Our target was large ribosomal subunit protein eL33: MAKGVVIQFRRGRKTYTPRHFLIEIGGLKSREEAKKWVGKIVRWKSSGKKEKVISGKISAPHGKKGVVRAIFERGLPGQAIGTEVEIDGT

Our starting binder was this nanobody, numbered sequentially along its chain: EVQLVESGGGLVQAGGSLRLSCVASGISIDDLEMAWYRQPPGNERDWVATIYLKLIFYADSVKGRFTVSRDNAKNTLYLQMNSLEPEDTATYYCWDEDNDIWGQGTLVTVSS

Backbone model:
Amino acid sequence: MAKGVVIQFRRGRKTYTPRHFLIEIGGLKSREEAKKWVGKIVRWKSSGKKEKVISGKISAPHGKKGVVRAIFERGLPGQAIGTEVEIDGT
Amino acid sequence: EVQLVESGGGLVQAGGSLRLSCVASGISIDDLEMAWYRQPPGNERDWVATIYLKLIFYADSVKGRFTVSRDNAKNTLYLQMNSLEPEDTATYYCWDEDNDIWGQGTLVTVSS
């Protein structure tokens, strides 16, 4: 079980992409290392009284350093920025 | 110079099928995250599908009806659209997510 941090909602010009996010995973040094994470399940858990779990998958590397793209089942709330996600091995 | 050119759009009856093509030039698409988006008249571009390597994601509204595929030898991305509904009427765009390059779009009109 690995950890990542939601760093931002993905923003594209002229696009509506509420389920797409960037995740930081520490220690990744190259696109090839990041490719090994593609397809892994990510889970974001809310911190409220009733825990919500929103699942997604890592979809592709992003840039050169420790960042991957992920697509979630549903959009994450804005409060998710800066919070952890759990990443499952497959 | 990198270009994406969509084709295959047209007028189709509800329940029908179309296959869209996106031909890339100036770059190989085999190691790129590519996507299909659509823009209904008067609306924002909505995500339809994303493909990277062998992994494909679909918007809920098209799951089970649309299929993305890629032919790396032809440097072409496809969108097979089945069971079309009037709500699928839109200009369809392919997008190279890694380089932020869009095609010019191909219009799909689904009549009832």
């Amino acid at each position: 079980m690995a950890k990542g941090v939601v760093i931002q909602f993905r923003r594209g010009r002229k696009t509506y992409t509420p389920r797409h996010f960037l995740i930081e995973i520490g220690g990744l040094k190259s696109r090839e290392e990041a490719k090994k994470w593609v397809g892994k399940i990510v889970r974001w858990k809310s911190s409220g009284k009733k825990e919500k779990v929103i699942s997604g998958k890592i979809s592709a590397p992003h840039g050169k350093k420790g960042v991957v793209r992920a697509i979630f089942e549903r959009g994450l709330p804005g409060q998710a920025i800066g919070t952890e996600v759990e990443i499952d091995g497959t | 110079e990198v270009q994406l050119v969509e084709s295959g759009g047209g007028l189709v009856q509800a329940g029908g099928s179309l296959r869209l093509s996106c031909v890339a030039s100036g770059i190989s698409i085999d190691d790129l995250e590519m996507a299909w988006y659509r823009q209904p008249p008067g609306n924002e571009r909505d995500w339809v599908a994303t493909i990277y390597l062998k992994l494909i994601f679909y918007a809920d509204s098209v799951k089970g009806r649309f299929t993305v595929s890629r032919d790396n030898a032809k440097n072409t991305l496809y969108l097979q659209m089945n069971s079309l509904e009037p709500e699928d009427t839109a200009t369809y765009y392919c997008w190279d997510e890694d380089n932020d390059i869009w095609g010019q779009g191909t219009l799909v009109t689904v009549s009832s």

All the structures and binding effects that follow were predicted by computation, and none was measured.

The first candidate changed E to M at position 33, in CDR1, and W to T at position 95, in CDR3. The bottom line was much poorer predicted binding. Binder E33 had formed salt bridges with target R10 and R69, hydrogen-bonded to S59 and rested against A60, while W95 had only grazed target T15. The candidate had no reliable docked structure. Methionine cannot form salt bridges, which may have mattered, but either mutation could have been responsible.

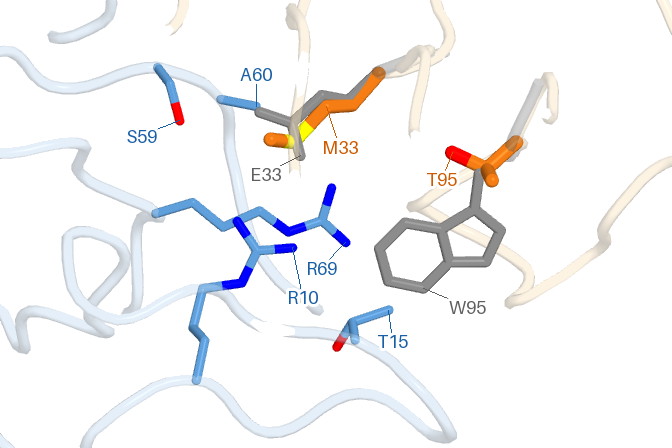
E33M and W95T are overlaid on the earlier pose near target R10, T15, S59, A60 and R69, with old side chains gray, new ones orange and target residues blue. These views use one predicted model apiece and draw its polar contacts as dashes; only those that persist from model to model count as bonds in the text.

We went back to the starting design, our current lead, and changed L to I at position 55, in CDR2, and D to S at position 98, in CDR3. For binding to the target, the pair was predicted to be strongly detrimental. Binder L55 had lightly brushed target V38, G39, I58 and S59, and D98 had formed a salt bridge with target R69. No convincing pose emerged. Losing that charge pair was a plausible cause, though isoleucine's different branching could also have contributed.

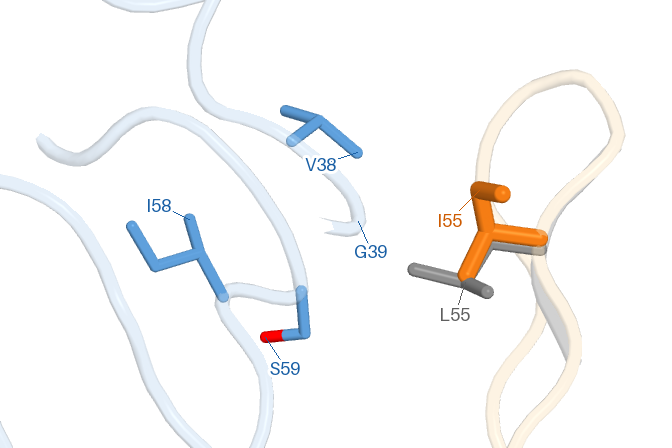
L55I is shown beside target V38, G39, I58 and S59.

Next came two CDR2 mutations, L to R at position 53 and L to A at position 55. Introduced into this binder, they were a major setback for predicted binding. Binder L53 had made no stable contact and L55 only slight ones, so the contacts hardly explained why the complex could no longer be placed with confidence. Adding arginine near a target rich in lysine and arginine may have been unfavorable.

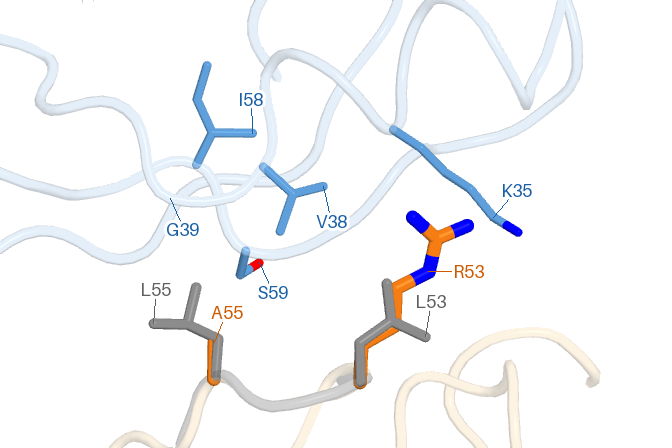
L53R and L55A are overlaid on the earlier pose near target K35, V38, G39, I58 and S59.

Another candidate combined E to Q at position 33 with L to F at position 55. Its modelled complex was likely about as tight as the current lead's. Binder Q33 lay against target A60 and R69, without glutamate's salt bridges or hydrogen bond, while the larger F55 sat more fully against target V38 and G39. Perhaps the packing offset the loss, or perhaps the charge at 33 was dispensable. We kept the starting design.

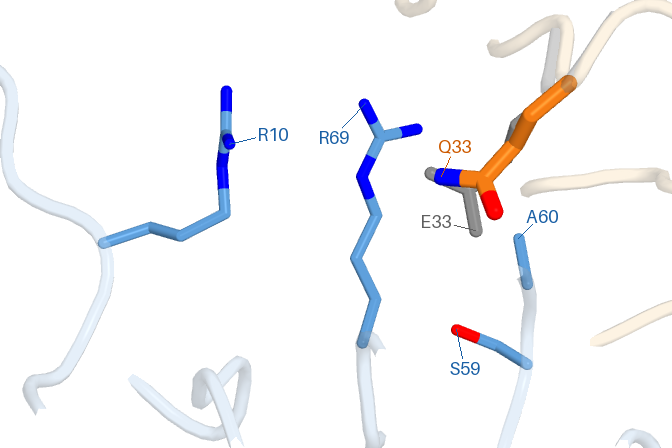
E33Q is shown with target R10, S59, A60 and R69.

We then tried Y to W at position 52 and L to Y at position 55, both in CDR2. The bottom line here was a large drop in predicted binding. Binder Y52 had hydrogen-bonded to target R31 and nestled against V38, A60 and P61. Tryptophan is bulkier and lacks the hydroxyl, so it may have fitted that patch badly. With no dependable pose, we could not separate its effect from that of tyrosine at 55.

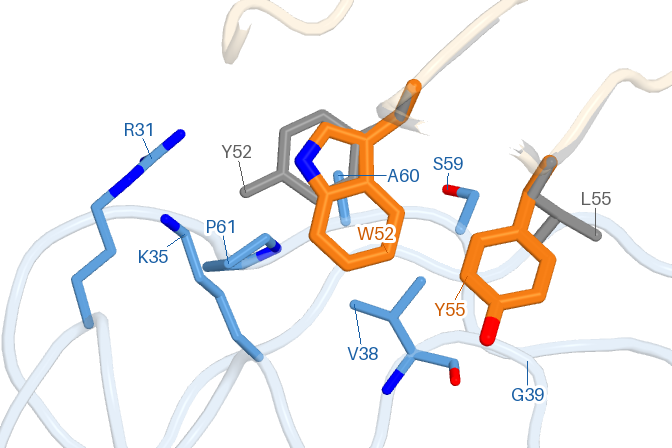
Y52W and L55Y are overlaid on the earlier pose near target R31, K35, V38, G39, S59, A60 and P61.

The next mutations were D to Y at position 31, in CDR1, and D to N at position 98. For predicted binding, they were highly detrimental. Binder D31 had formed salt bridges with R31 and K35 on a target helix, plus a backbone hydrogen bond to R31, and D98 had paired with target R69. The candidate found no credible docking arrangement, plausibly because two negative charges facing a positive surface had gone at once.

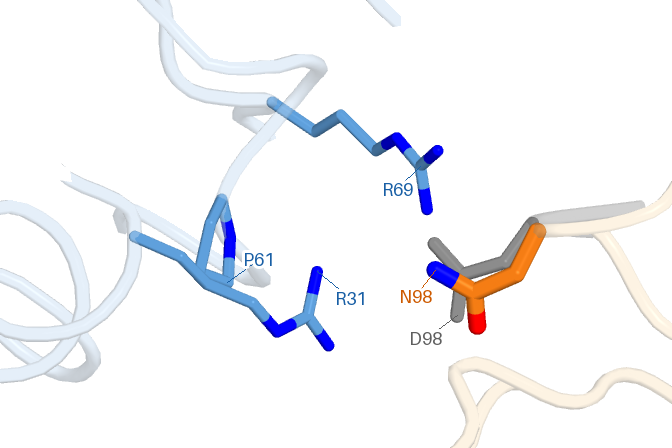
D98N is overlaid on the earlier pose near target R31, P61 and R69.

Then came D to T at position 31 with L to R at position 55. In this binder, they amounted to a severe predicted setback. Threonine could not reproduce D31's salt bridges, and arginine put a positive charge where leucine had skimmed the largely nonpolar patch around target V38. Either could explain why the pose became uncertain.

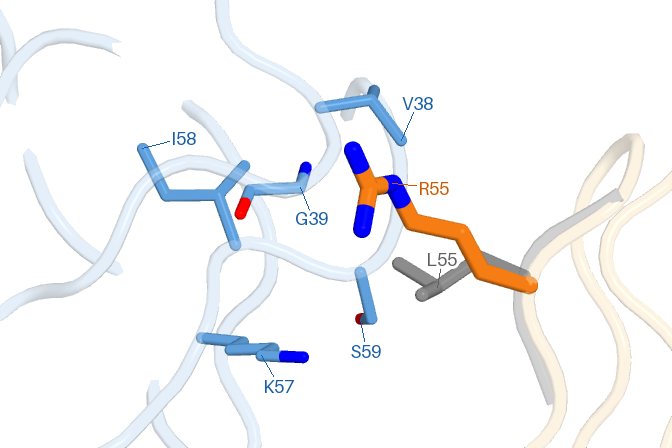
L55R is overlaid on the earlier pose near target V38, G39, K57, I58 and S59.

The following candidate changed F to M at position 57, in CDR2, and W to E at position 95. Its complex was predicted to be tighter than the current lead's. Binder M57 kept phenylalanine's packing with target K57 and I71 but lost S59, and E95 made no steady contact. Elsewhere, binder E44, R45 and L55 gained packing with target Y16, T15 and V38, respectively, while E33 lost its salt bridge to target R10. The mutated residues' contacts did not explain the gain, though extra negative charge may have suited this basic target. This became the current lead.

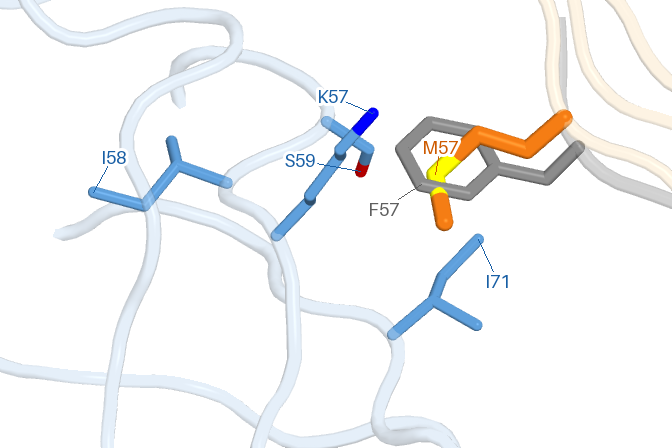
F57M is shown with target K57, I58, S59 and I71.

On that background we changed E to S at position 33 and K to T at position 54, in CDR2. The bottom line was improved predicted binding. Binder S33 only grazed target A60 and R69, giving up the salt bridge to R69 and the hydrogen bond to S59. Neither residue at 54 made a lasting contact. However, binder R45 gained a backbone-to-backbone hydrogen bond with target K14, and binder L55 and M57 gained packing with target K57 and S59, respectively. A smaller residue at 33 may have let the binder settle, or removing lysine may have eased repulsion. We carried both mutations forward.

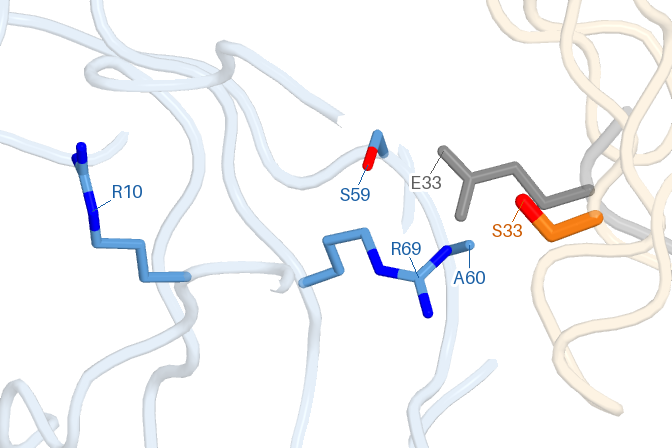
E33S is shown with target R10, S59, A60 and R69.

We next paired Y to W at position 52 with E to Y at position 97, in CDR3. For binding to the target, these mutations were computed to be very detrimental. In the current lead, binder Y52 lay against target K35, V38, A60 and P61, and E97 held target R69 through a salt bridge and a backbone hydrogen bond. No trustworthy pose remained, possibly because of crowding at 52, the lost charge at 97, or both.

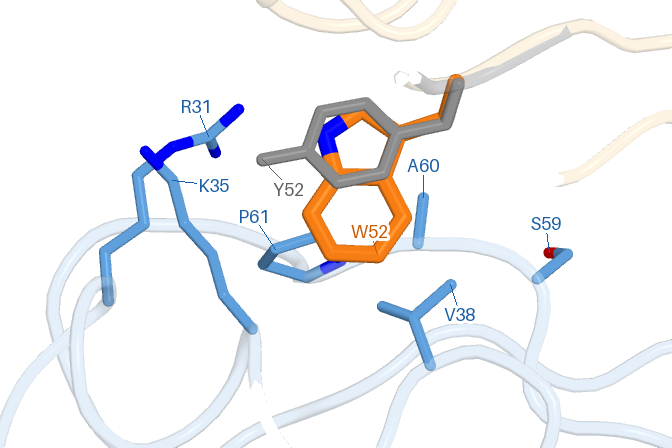
Y52W is overlaid on the earlier pose near target R31, K35, V38, S59, A60 and P61.

Another candidate carried Y to A at position 52 and D to F at position 98. Introduced into the current lead, these were a large setback for expected binding. Alanine removed the ring that had covered the patch around target V38, and phenylalanine could not replace the salt bridge that binder D98 now made with target R31. Either loss might account for the lack of a well-defined pose.

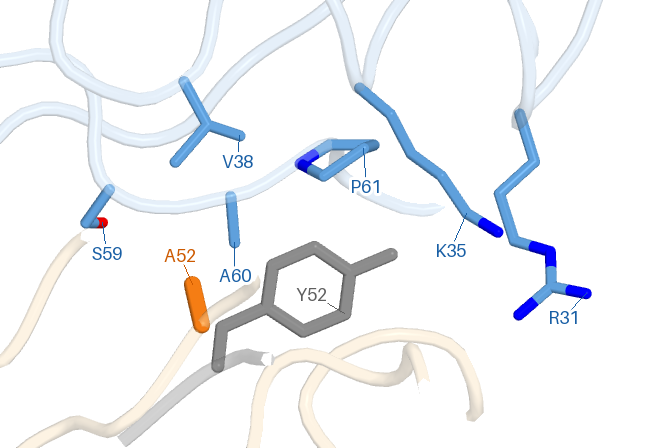
Y52A is shown with target R31, K35, V38, S59, A60 and P61.

Then we changed M to F at position 57, restoring the original residue, and E to N at position 95. The modelled complex was likely tighter than with the current lead. Binder F57 packed against target K57, S59 and I71, as methionine had in that lead. Binder E95 had by then acquired a salt bridge with target R11, and N95 replaced it with a hydrogen bond, while binder L55 lost its packing with target K57 and S59. These contacts offered no clear explanation, although a rigid ring may have fitted the target's strands better. This candidate became the current lead.

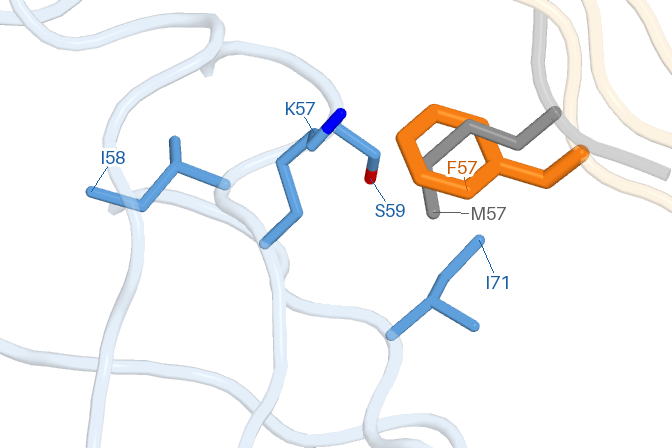
M57F is shown with target K57, I58, S59 and I71.

From there we tried D to K at position 31 and S to G at position 33. The bottom line was far weaker predicted binding. Binder D31 had kept its salt bridge with target K35 and its backbone hydrogen bond to target R31, while S33 had made only glancing contacts. The candidate could not be docked with confidence. Lysine probably brought repulsion from the basic helix, and glycine may have loosened CDR1.

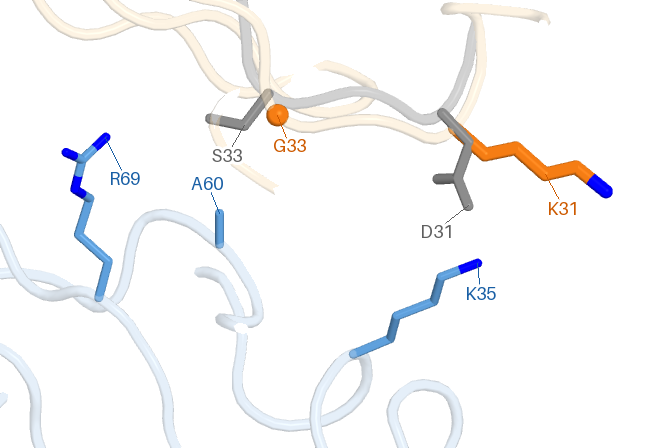
D31K and S33G are shown with target K35, A60 and R69.

The next pair was Y to W at position 52 and A to L at position 59, both in CDR2. For binding to the target, it was predicted to be heavily detrimental. Binder Y52 had covered target V38, A60 and P61, and binder A59 had just reached target R19. As with every tryptophan tried at 52, no reliable pose emerged. That recurrence suggested a poor fit, though the mutation was never tested alone.

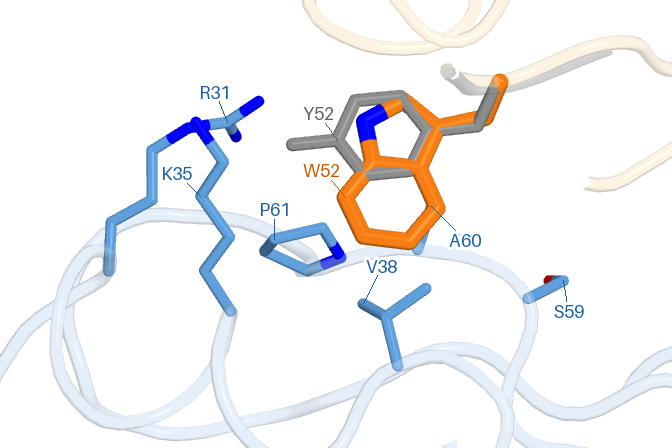
Y52W is overlaid on the earlier pose near target R31, K35, V38, S59, A60 and P61.

In CDR3, we changed E to W at position 97 and D to Y at position 100. Together they were a substantial setback for predicted binding. Binder W97 packed against target R69, which glutamate had only brushed in the current lead. But Y100 lost aspartate's salt bridge with target R11 and merely grazed target H62. The added packing apparently did not make up for removing two acidic side chains.

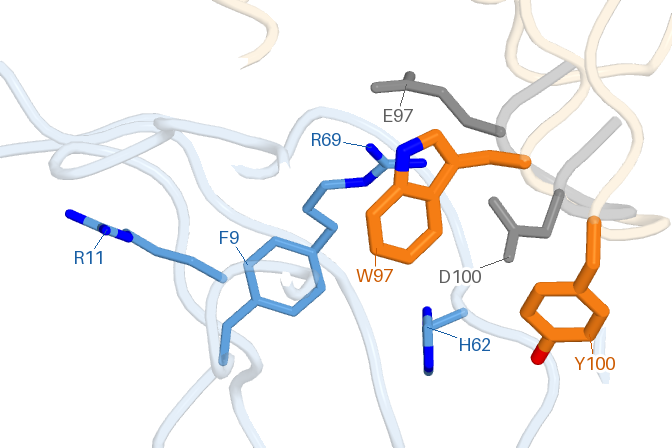
E97W and D100Y are shown with target F9, R11, H62 and R69.

Another candidate changed D to T at position 31 and L to T at position 53. Its predicted complex was likely much looser than the current lead's. Binder D31 had engaged target R31 and K35, and L53 had lightly touched K35. Neither threonine made a stable contact, and the binder shifted on the target, suggesting that this grip on the helix had helped to position it.

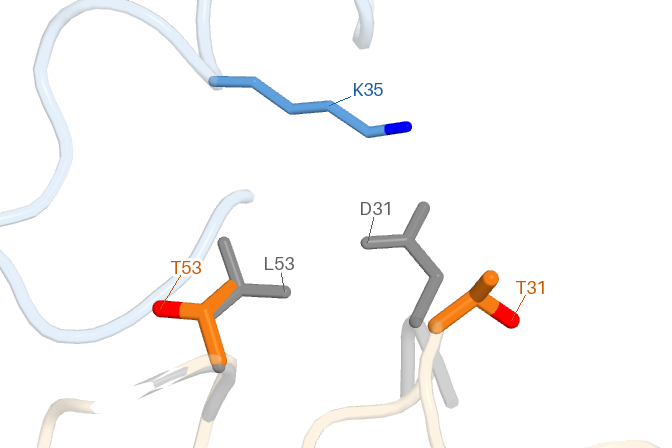
D31T and L53T are shown with target K35.

We also tried L to R at position 55 with F to D at position 57. The bottom line was a steep fall in predicted binding. Binder L55 had rested on target V38, and F57 on target K57, S59 and I71. Charged side chains were probably poor substitutes for this hydrophobic packing, even with a target lysine near the new aspartate, and no convincing pose was found.

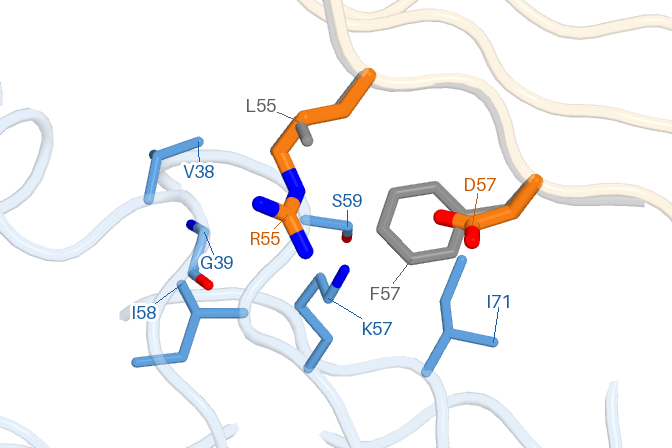
L55R and F57D are overlaid on the earlier pose near target V38, G39, K57, I58, S59 and I71.

The best design overall therefore carried E to S at position 33, K to T at position 54 and W to N at position 95. It was predicted to bind far better than the starting nanobody, with moderate confidence in the modelled interface. Its sequence was: EVQLVESGGGLVQAGGSLRLSCVASGISIDDLSMAWYRQPPGNERDWVATIYLTLIFYADSVKGRFTVSRDNAKNTLYLQMNSLEPEDTATYYCNDEDNDIWGQGTLVTVSS

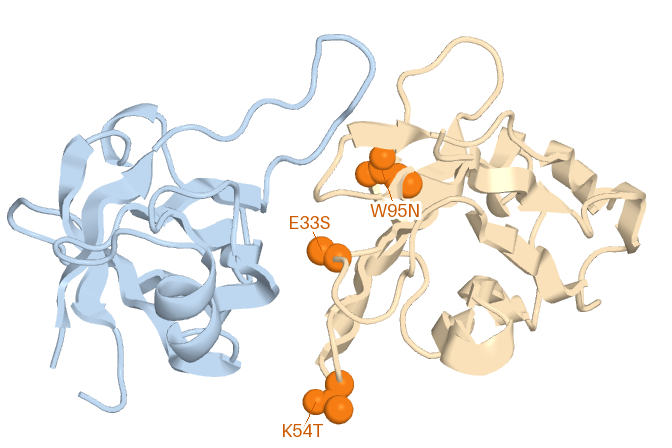
The whole final complex is shown with the target pale blue, the binder pale orange and the side chains that differ from the start as orange spheres.

So what did this target want? Because mutations came in pairs, the lessons for single positions remained inferences. The predictions favored acidic binder residues facing the target's basic ones: D31 at K35, D98 at R31 and D100 at R11. They also favored a hydrophobic CDR2 surface, with Y52 on target V38, A60 and P61, L55 on V38, and F57 on K57, S59 and I71. Phenylalanine at 55 and methionine at 57 appeared tolerable. Small polar residues suited binder positions 33, 54 and 95, with N95 hydrogen-bonding to target R11.

The framework, which was never mutated, carried much of the remaining interface. Binder Y37, E44, R45, W47 and W102 lay along the target loop from K14 to T17, with R45 making backbone hydrogen bonds. W47 also reached target H20 and I71, Y37 hydrogen-bonded to R11, and binder D60 paired with target R19.

The predictions argued against removing the acids at binder positions 31, 98 and 100, replacing tyrosine at 52 with tryptophan or alanine, adding positive charge at 31, 53 or 55, and putting aspartate in place of the hydrophobic residue at 57.